# A nanobody against a cotton RNase H domain: reading the interface

A phenylalanine on one helix sits in the middle of this site, with a glutamate and a methionine about a turn along and a beta strand running beside it. The target is an RNase H type-1 domain-containing protein from Gossypium (cotton), and the sequence used may be just one domain of it. The binder is a 122-residue nanobody. All structures and outcomes here are computed, so read every effect on binding as a prediction.

Target sequence: MSSKWLPPERAVVKINFDATFKQNLHQSCSSFVIRNDLGLVMGSGLILNSNVADAFSSEALACLQTLTFAKEMGLS

Starting nanobody: QVQLQESGGGLVQAGGSLRLSCAASGSIFSIAGMGWYRQAPGKEREFVATITRSGIAPYADSVKGRFTISRDNAKNTVYLQMNSLKPEDTAVYYCAVTLRRRGGSSLEPDYWGQGTQVTVSS

Predicted starting complex, target first:
């Protein structure tokens, strides 16, 4: 029952991201942590953003920035 | 096969500014990211900032809002503008390069510069 086909995995990393948003300033801070399959932190970082419309936009931006960073640096 | 040449370090009073530069040469087309790390006496080397070819530029929490990393892709040079410097920023600053990798699980830089001293007096 469990024979689920999965595409070949390139990733051995786990990526978590989040955003904080200051509505009165239209600013956000994106944060991310990248861990390997043993749970060890491989890297983390913060990105300050201006001209951010709302909290939803800040979360979307953090997601996009984190995934783009991981792709460019060659993480799976 | 990447050579890194750093410049711009020195002595500055607290509250002051410095701009570090690092030029890469050699096998530069494989570079995915360029960045800066620092090591204070008796401490482990720590991440400061990095920037990708597309301009995604993560920072360490300790420097966010004070330091700005930028990149001139045509010259393969990375800059670190350091403002509002504090004595705690005193360290040897290392330029570092991460090469493009397929399916990697490490963000550790592949090449390092020799470092440039930054000293912030109170």
């Amino acid at each position: 029952m469990s024979s689920k086909w999965l595409p070949p995995e390139r990733a051995v990393v786990k990526i978590n991201f989040d955003a904080t948003f200051k509505q009165n300033l239209h600013q956000s801070c994106s944060s991310f942590v990248i861990r390997n399959d043993l749970g060890l932190v491989m890297g983390s970082g913060l990105i300050l953003n201006s001209n951010v419309a709302d909290a939803f936009s800040s979360e979307a931006l953090a997601c996009l920035q984190t995934l783009t960073f991981a792709k460019e640096m060659g993480l799976s | 096969q990447v050579q890194l040449q750093e410049s711009g370090g020195g002595l500055v009073q607290a509250g002051g500014s410095l701009r570090l530069s690092c030029a890469a040469s050699g096998s530069i087309f494989s570079i995915a990211g360029m960045g800066w790390y620092r090591q204070a006496p008796g401490k482990e080397r720590e991440f400061v900032a990095t920037i990708t070819r597309s301009g995604i530029a993560p920072y360490a929490d300790s420097v966010k809002g004070r330091f700005t990393i930028s990149r001139d892709n045509a010259k393969n040079t990375v800059y670190l503008q350091m403002n509002s410097l504090k004595p705690e920023d005193t360290a040897v600053y290392y330029c570092a390069v991460t090469l493009r990798r397929r399916g990697g699980s490490s963000l550790e830089p592949d090449y390092w510069g020799q470092g440039t001293q930054v000293t912030v007096s109170s």

Numbering runs sequentially along each chain, with no antibody scheme. That central phenylalanine is target F69. The nanobody's CDR2 covers it and reaches both E72 on the helix and L46 on the strand, while CDR1 and CDR3 meet target M73 and CDR3 continues onto the G74 and L75 loop.

Substitutions are always in the nanobody. Each candidate is compared with the parent sequence, meaning the best design so far, and replaces it only by ranking higher.

## CDR2 and its neighboring loops

The A57I/R101Y candidate ranks far below the parent sequence. Binder A57 only grazes target L46 and I47, and R101 is similarly peripheral at M73 and G74. The candidate yields no reliable model of the complex, so there are no new contacts to inspect. A branched side chain may crowd the strand, but the tyrosine could equally be responsible.

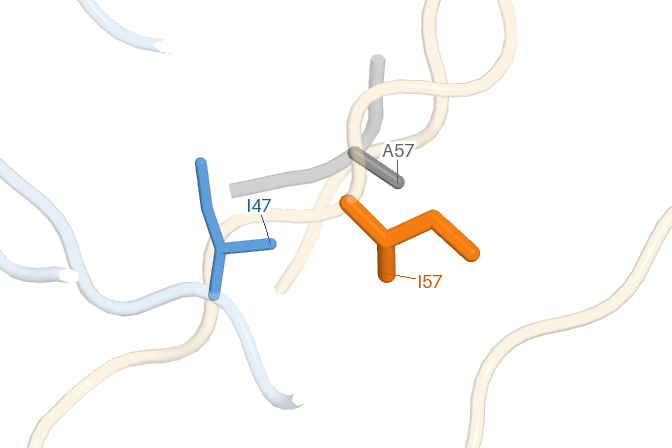
A57I beside target I47, with the old side chain gray, the new one orange and target residues blue. Only one of the repeated predictions is pictured each time, with dashes for its possible hydrogen bonds; the discussion ignores those that don't recur across predictions.

S54V/Y59W/S106T underperforms badly in silico. In the parent sequence, binder S54 hydrogen-bonds to target E72 through both backbone and side chain, Y59 pairs its backbone with target L46, and S106 brushes M42 and L75. The candidate cannot be placed with confidence. Valine has no hydroxyl to offer the glutamate, which makes it a plausible suspect among the three substitutions.

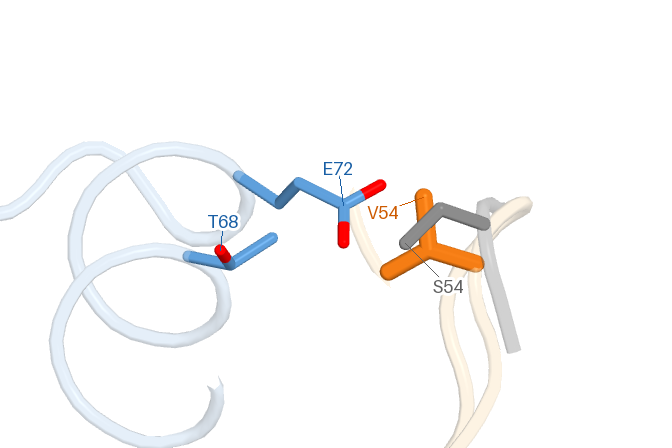
S54V, overlaid on the parent's pose, near target T68 and E72.

With G33N/G103A, the design ranks lower. Binder N33 makes more contact than the glycine did, resting against target M73 and hydrogen-bonding to the backbone of E72. A103 trades a backbone bond with target G74 for contact with S76. Elsewhere, binder L107 gains M42, but A32 and T52 lose M73 and G104 loses its bond to G74. A new hydrogen bond evidently guarantees nothing when its surroundings also rearrange.

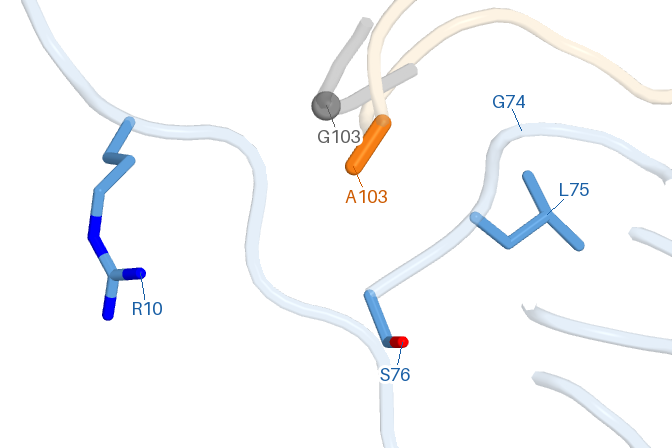
G103A with target R10, G74, L75 and S76.

T50S/T52G falls far down the ranking. Both binder threonines lie against target F69, and T52 also touches M73 and hydrogen-bonds to E72. Serine removes a methyl group and glycine removes the whole side chain. No dependable pose emerges, perhaps because the phenylalanine loses cover just as the glutamate loses a partner.

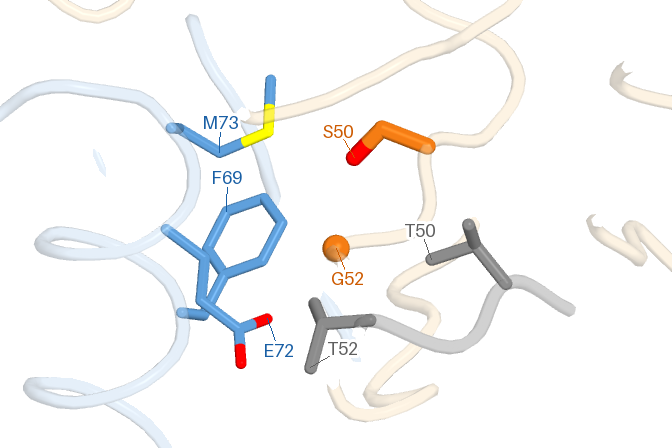
T52G and T50S facing target F69, E72 and M73.

## The helix end and the adjacent strands

G33S/R100K/S105N outperforms the parent sequence in silico. Binder S33 settles against target M73, which glycine hardly reached. K100 contacts G74, where arginine had no stable partner, and N105 exchanges several glancing contacts for a firmer one with target N36.

The unchanged binder R101 now bonds backbone to backbone with M73 and lies along G74 and L75, although T52 loses M73 and G104 loses its G74 bond. CDR3 seems to fit the helix end better, but no single substitution can take the credit. All three are carried forward.

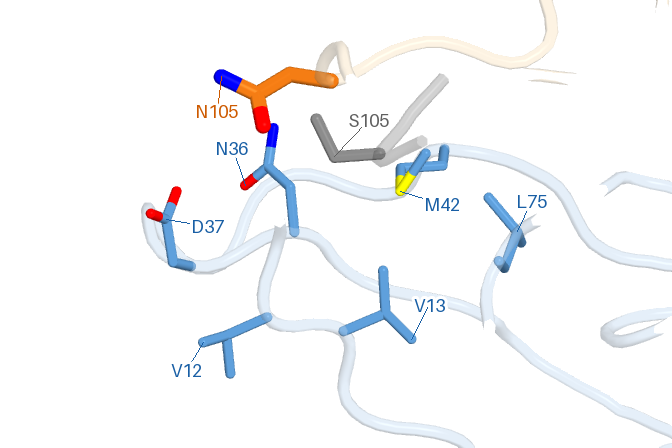
S105N among target V12, V13, N36, D37, M42 and L75.

The S54A/L99I candidate ranks much lower. Binder A54 keeps the backbone hydrogen bond to target E72 but cannot make the side-chain one. I99 gives up leucine's faint contact with M73, and binder N105 slips off target N36. Both alanine and valine at 54 lack a hydroxyl and appear in poor candidates, which suggests the serine matters, though neither is tested alone.

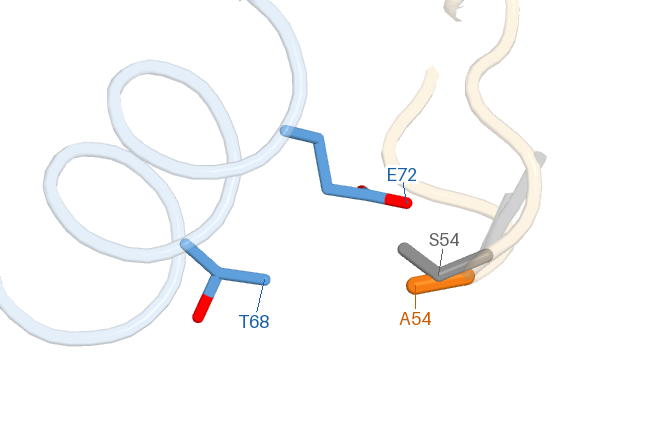
S54A next to target T68 and E72.

For Y59W/L107W, the result is a steep drop in rank. Binder Y59 meets target L46 through its backbone, so a larger ring has no obvious contact to improve. L107 already nestles among target M42, M73 and L75. Tryptophan is hydrophobic too, but may be too large for that space; without a trustworthy modeled complex, this remains a guess.

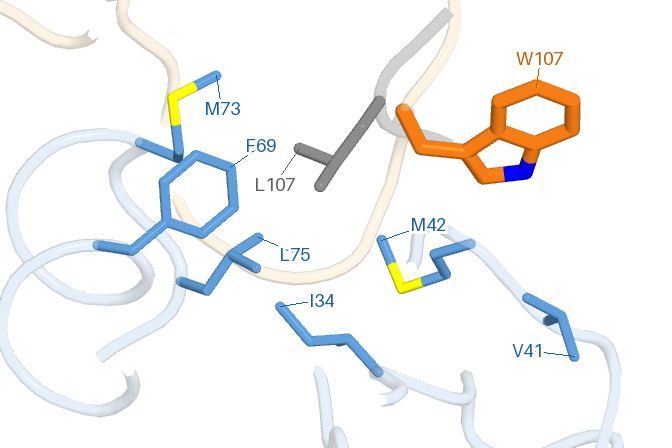
L107W, overlaid on the parent's pose, with target I34, V41, M42, F69, M73 and L75.

A32N/A57T/P58Q also underperforms by a wide margin. Binder A32 touches target M73, A57 skims L46 and I47, and P58 sits against F32, G45 and F69, bridging strand and helix. All three substitutions bring polar groups to largely nonpolar surroundings, which may be why the prediction finds no convincing placement.

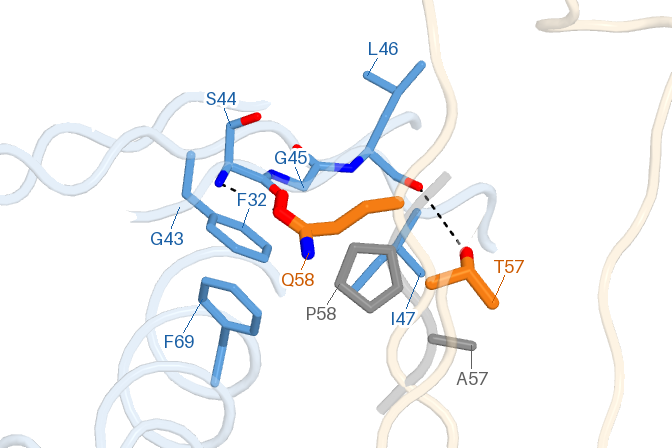
P58Q and A57T near target F32, G45, L46, I47 and F69.

A57T/P58I/G104T ranks far lower as well, with no credible pose. Isoleucine keeps position 58 hydrophobic, so greasiness alone may not replace proline's compact ring and restricted backbone against target F32 and F69. However, A57T is shared with the previous candidate, and G104T adds bulk where glycine just brushes target M42, so the proline's role is not isolated.

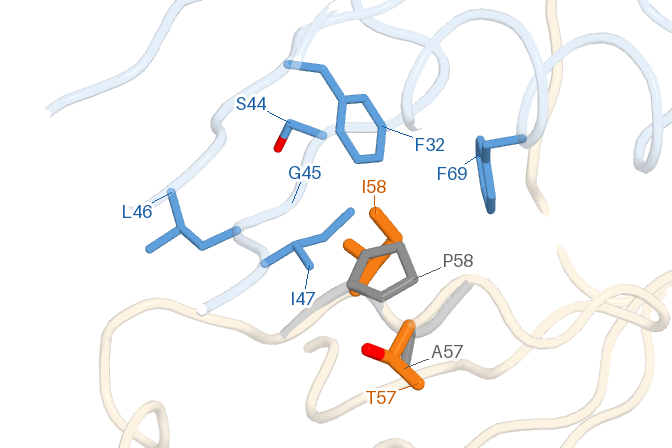
P58I and A57T, overlaid on the parent's pose, near target F32, G45, L46, I47 and F69.

## CDR1, the strand pairing and CDR3

F29S, on its own, ranks higher and enters the parent sequence. Neither phenylalanine nor serine at this CDR1 position makes steady contact with the target, so the contacts do not explain the gain. An indirect effect on loop shape is possible.

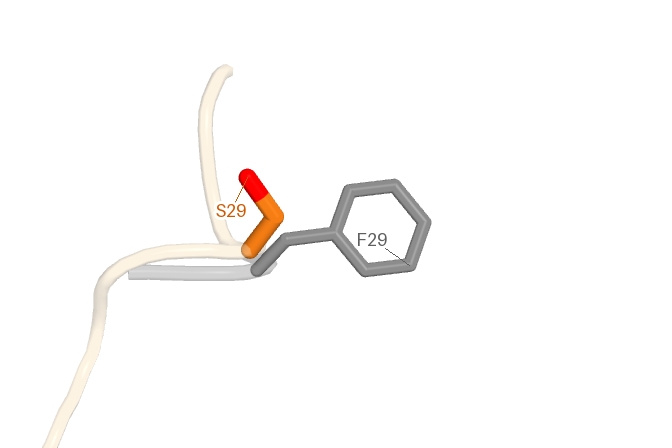
F29S, with no target residue close enough to be drawn.

The Y59G/L107N candidate outperforms the parent sequence in silico. Binder G59 keeps the backbone hydrogen bond with target L46, showing that this pairing needs no ring. N107 leaves M73 and L75, keeps M42, reaches L40 and hydrogen-bonds to the backbone of target V41.

Meanwhile, binder N105 switches from a backbone to a side-chain hydrogen bond with target N36, and G103 loses its bond to G74. Polar anchoring along this target loop may be the benefit, though the two substitutions cannot be separated. Both are kept.

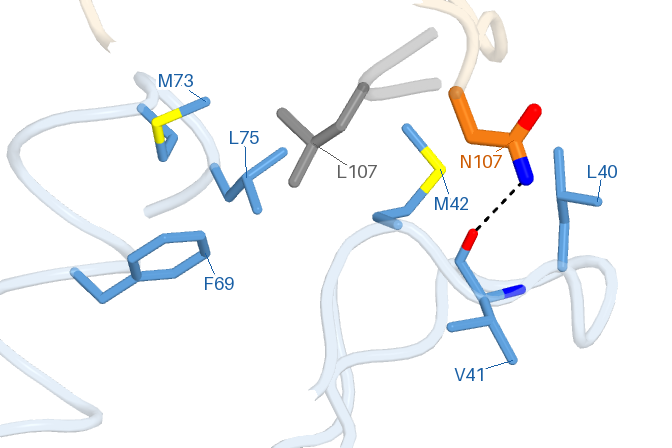
L107N with target L40, V41, M42, F69, M73 and L75.

N105W sends the design far down the ranking. The binder's asparagine hydrogen-bonds to target N36, whereas tryptophan loses that bond and only skims N36, L40 and M42. Because this is a lone substitution, the lesson is cleaner: the spot appears to suit a small polar partner better than a large ring that finds little to lie against.

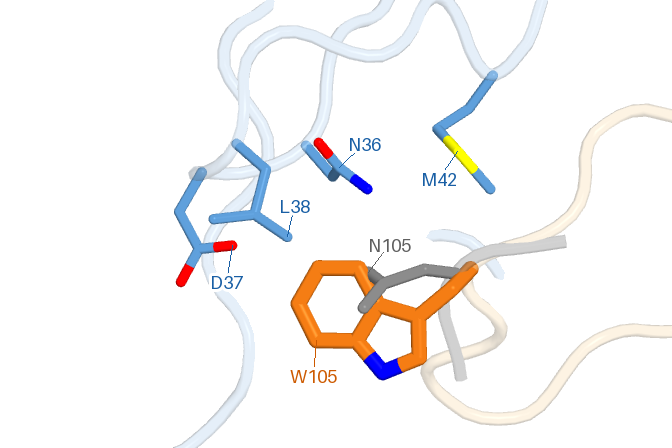
N105W beside target N36, D37, L38 and M42.

K100Y ranks well below the parent sequence, by a large margin. Binder K100 lies against target G74, and with tyrosine no reliable complex is predicted. Lysine and the original arginine are both flexible and positive, which may suit the partial negative charge at a helix's C-terminal end better than a stiff, neutral ring does.

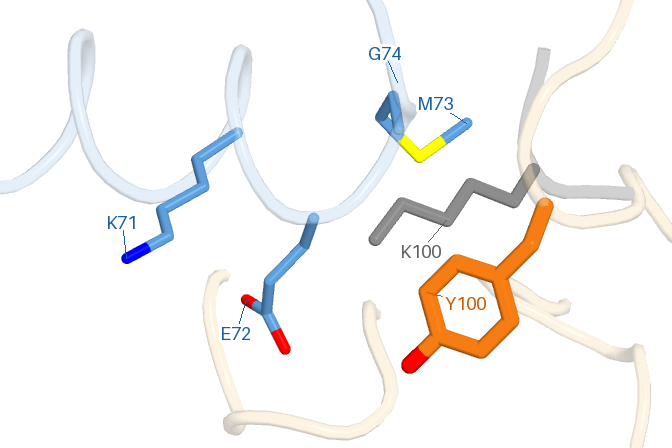
K100Y, overlaid on the parent's pose, near target K71, E72, M73 and G74.

## The helix face and the CDR3 rim

R53K/I56L/G104R underperforms in silico. Binder K53 stays as marginal to target E72 as arginine was, and L56 touches the same Q65, T68 and F69 as isoleucine. R104 merely grazes N36 and M42, so its long side chain adds little over glycine, while binder R101 loses contact with G74. These small differences do not clearly account for the decline.

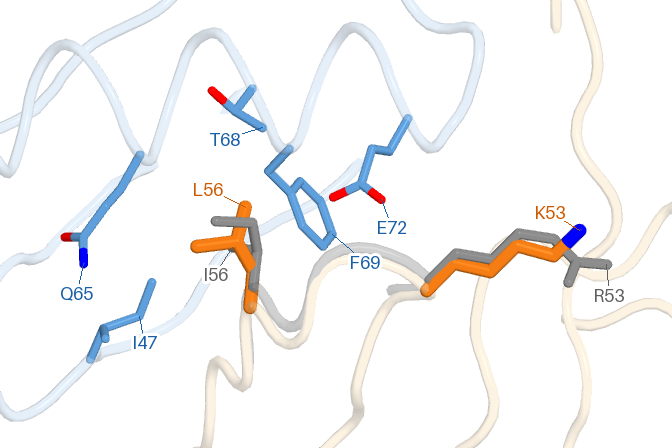
I56L and R53K along target I47, Q65, T68, F69 and E72.

The R53G/I56V/G103I candidate ranks far lower, and its placement on the target is unresolved. Valine shortens the binder side chain covering target Q65, T68 and F69, and glycine removes a positive charge near E72. G103 has no steady contact in the parent sequence, but isoleucine could restrict how CDR3 turns. Any of these might contribute.

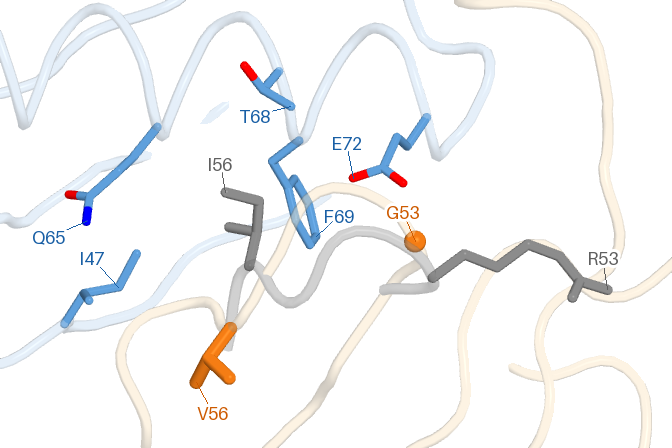
I56V and R53G, overlaid on the parent's pose, along target I47, Q65, T68, F69 and E72.

A large fall in rank follows T52N/R102L/G103H. Binder T52 combines contact with target F69 and a hydrogen bond to E72, while R102 and G103 have no lasting partners. Asparagine can still donate hydrogen bonds, but has a different reach and lacks threonine's methyl. With no dependable model, effects on CDR3 shape cannot be excluded.

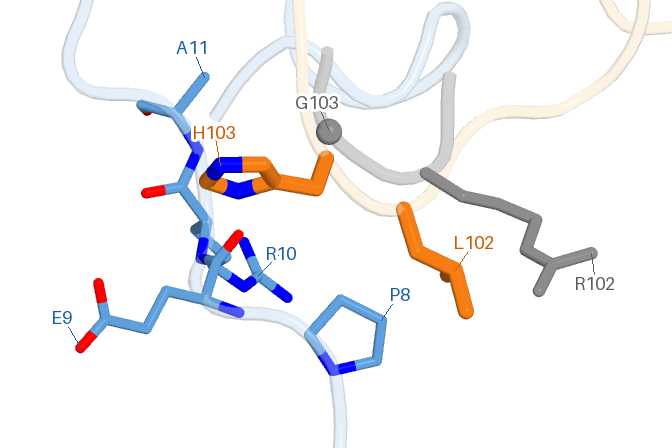
R102L and G103H, overlaid on the parent's pose, near target P8, E9, R10 and A11.

N107D alone ranks far below the parent sequence. Aspartate loses the hydrogen bond to the target V41 backbone and the contacts with L40 and M42, retaining only a light touch on V41. The whole pose shifts: binder K64 leaves L48, and K100 and R101 leave G74. Aspartate matches asparagine in size but cannot donate to a backbone carbonyl, and its charge probably suits this hydrophobic patch poorly, unlike neutral asparagine or leucine.

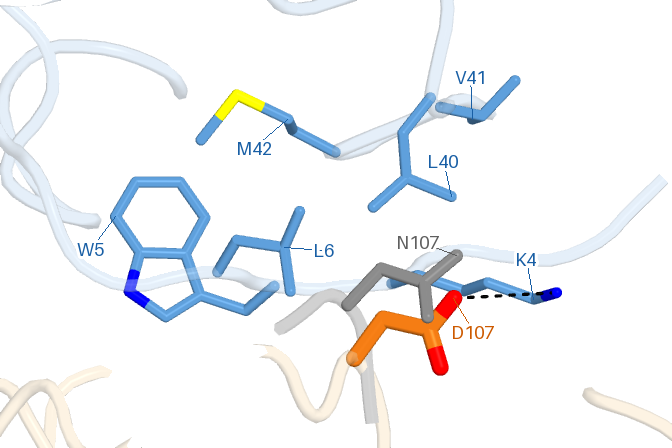
N107D with target K4, W5, L6, L40, V41 and M42.

T52H/I56W/N107F underperforms heavily in silico. It puts rings in place of the binder threonine at target F69 and E72, the isoleucine on the helix face, and the asparagine bonded to V41. No convincing pose results. Crowding and lost hydrogen bonds are both plausible causes.

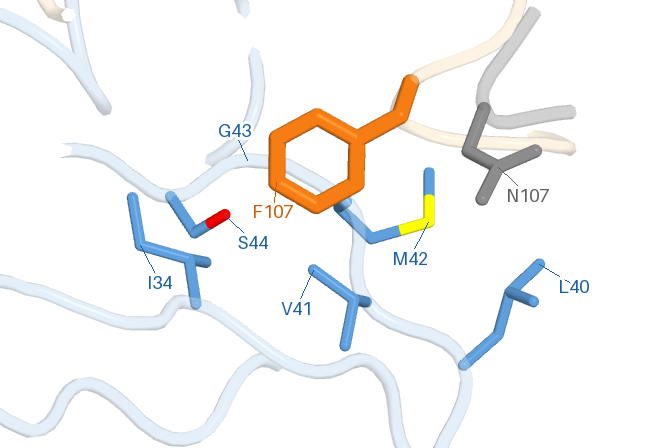
N107F, overlaid on the parent's pose, among target I34, L40, V41, M42, G43 and S44.

## What this target wants from a binder

The best design carries F29S/G33S/Y59G/R100K/S105N/L107N. It ranks far higher than the starting nanobody, and its interface is predicted with confidence.

Final nanobody: QVQLQESGGGLVQAGGSLRLSCAASGSISSIASMGWYRQAPGKEREFVATITRSGIAPGADSVKGRFTISRDNAKNTVYLQMNSLKPEDTAVYYCAVTLKRRGGNSNEPDYWGQGTQVTVSS

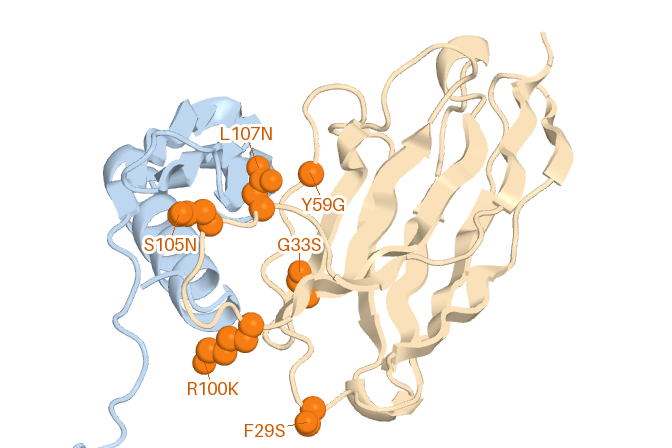
The whole final complex, with the target pale blue, the binder pale orange and side chains that differ from the start as orange spheres.

On the helix, the predictions favor compact side chains: binder T52, I56 and P58 around target F69, the hydroxyls of T52 and S54 toward E72, and A32, S33 and T98 against M73. Most of this evidence comes from combined substitutions, so it supports the arrangement more firmly than any one residue.

Along the strand, binder position 59 supplies a backbone bond to target L46, for which glycine suffices, while framework D61 and K64 contact L46 and L48. At the helix end, the models favor flexible, positive K100 and R101 beside target G74, with R101 bonded to the M73 backbone.

Single substitutions give the clearest support to the neutral amides of CDR3, with binder N105 bonded to target N36 and N107 to the V41 backbone. Serine is also preferred over phenylalanine at binder position 29, for reasons the contacts do not reveal.

The predictions disfavor tyrosine at binder position 100, tryptophan at 105 and aspartate at 107. More tentatively, they argue against removing the hydroxyls that face target E72, enlarging A57, replacing P58 or putting an aromatic ring at 107.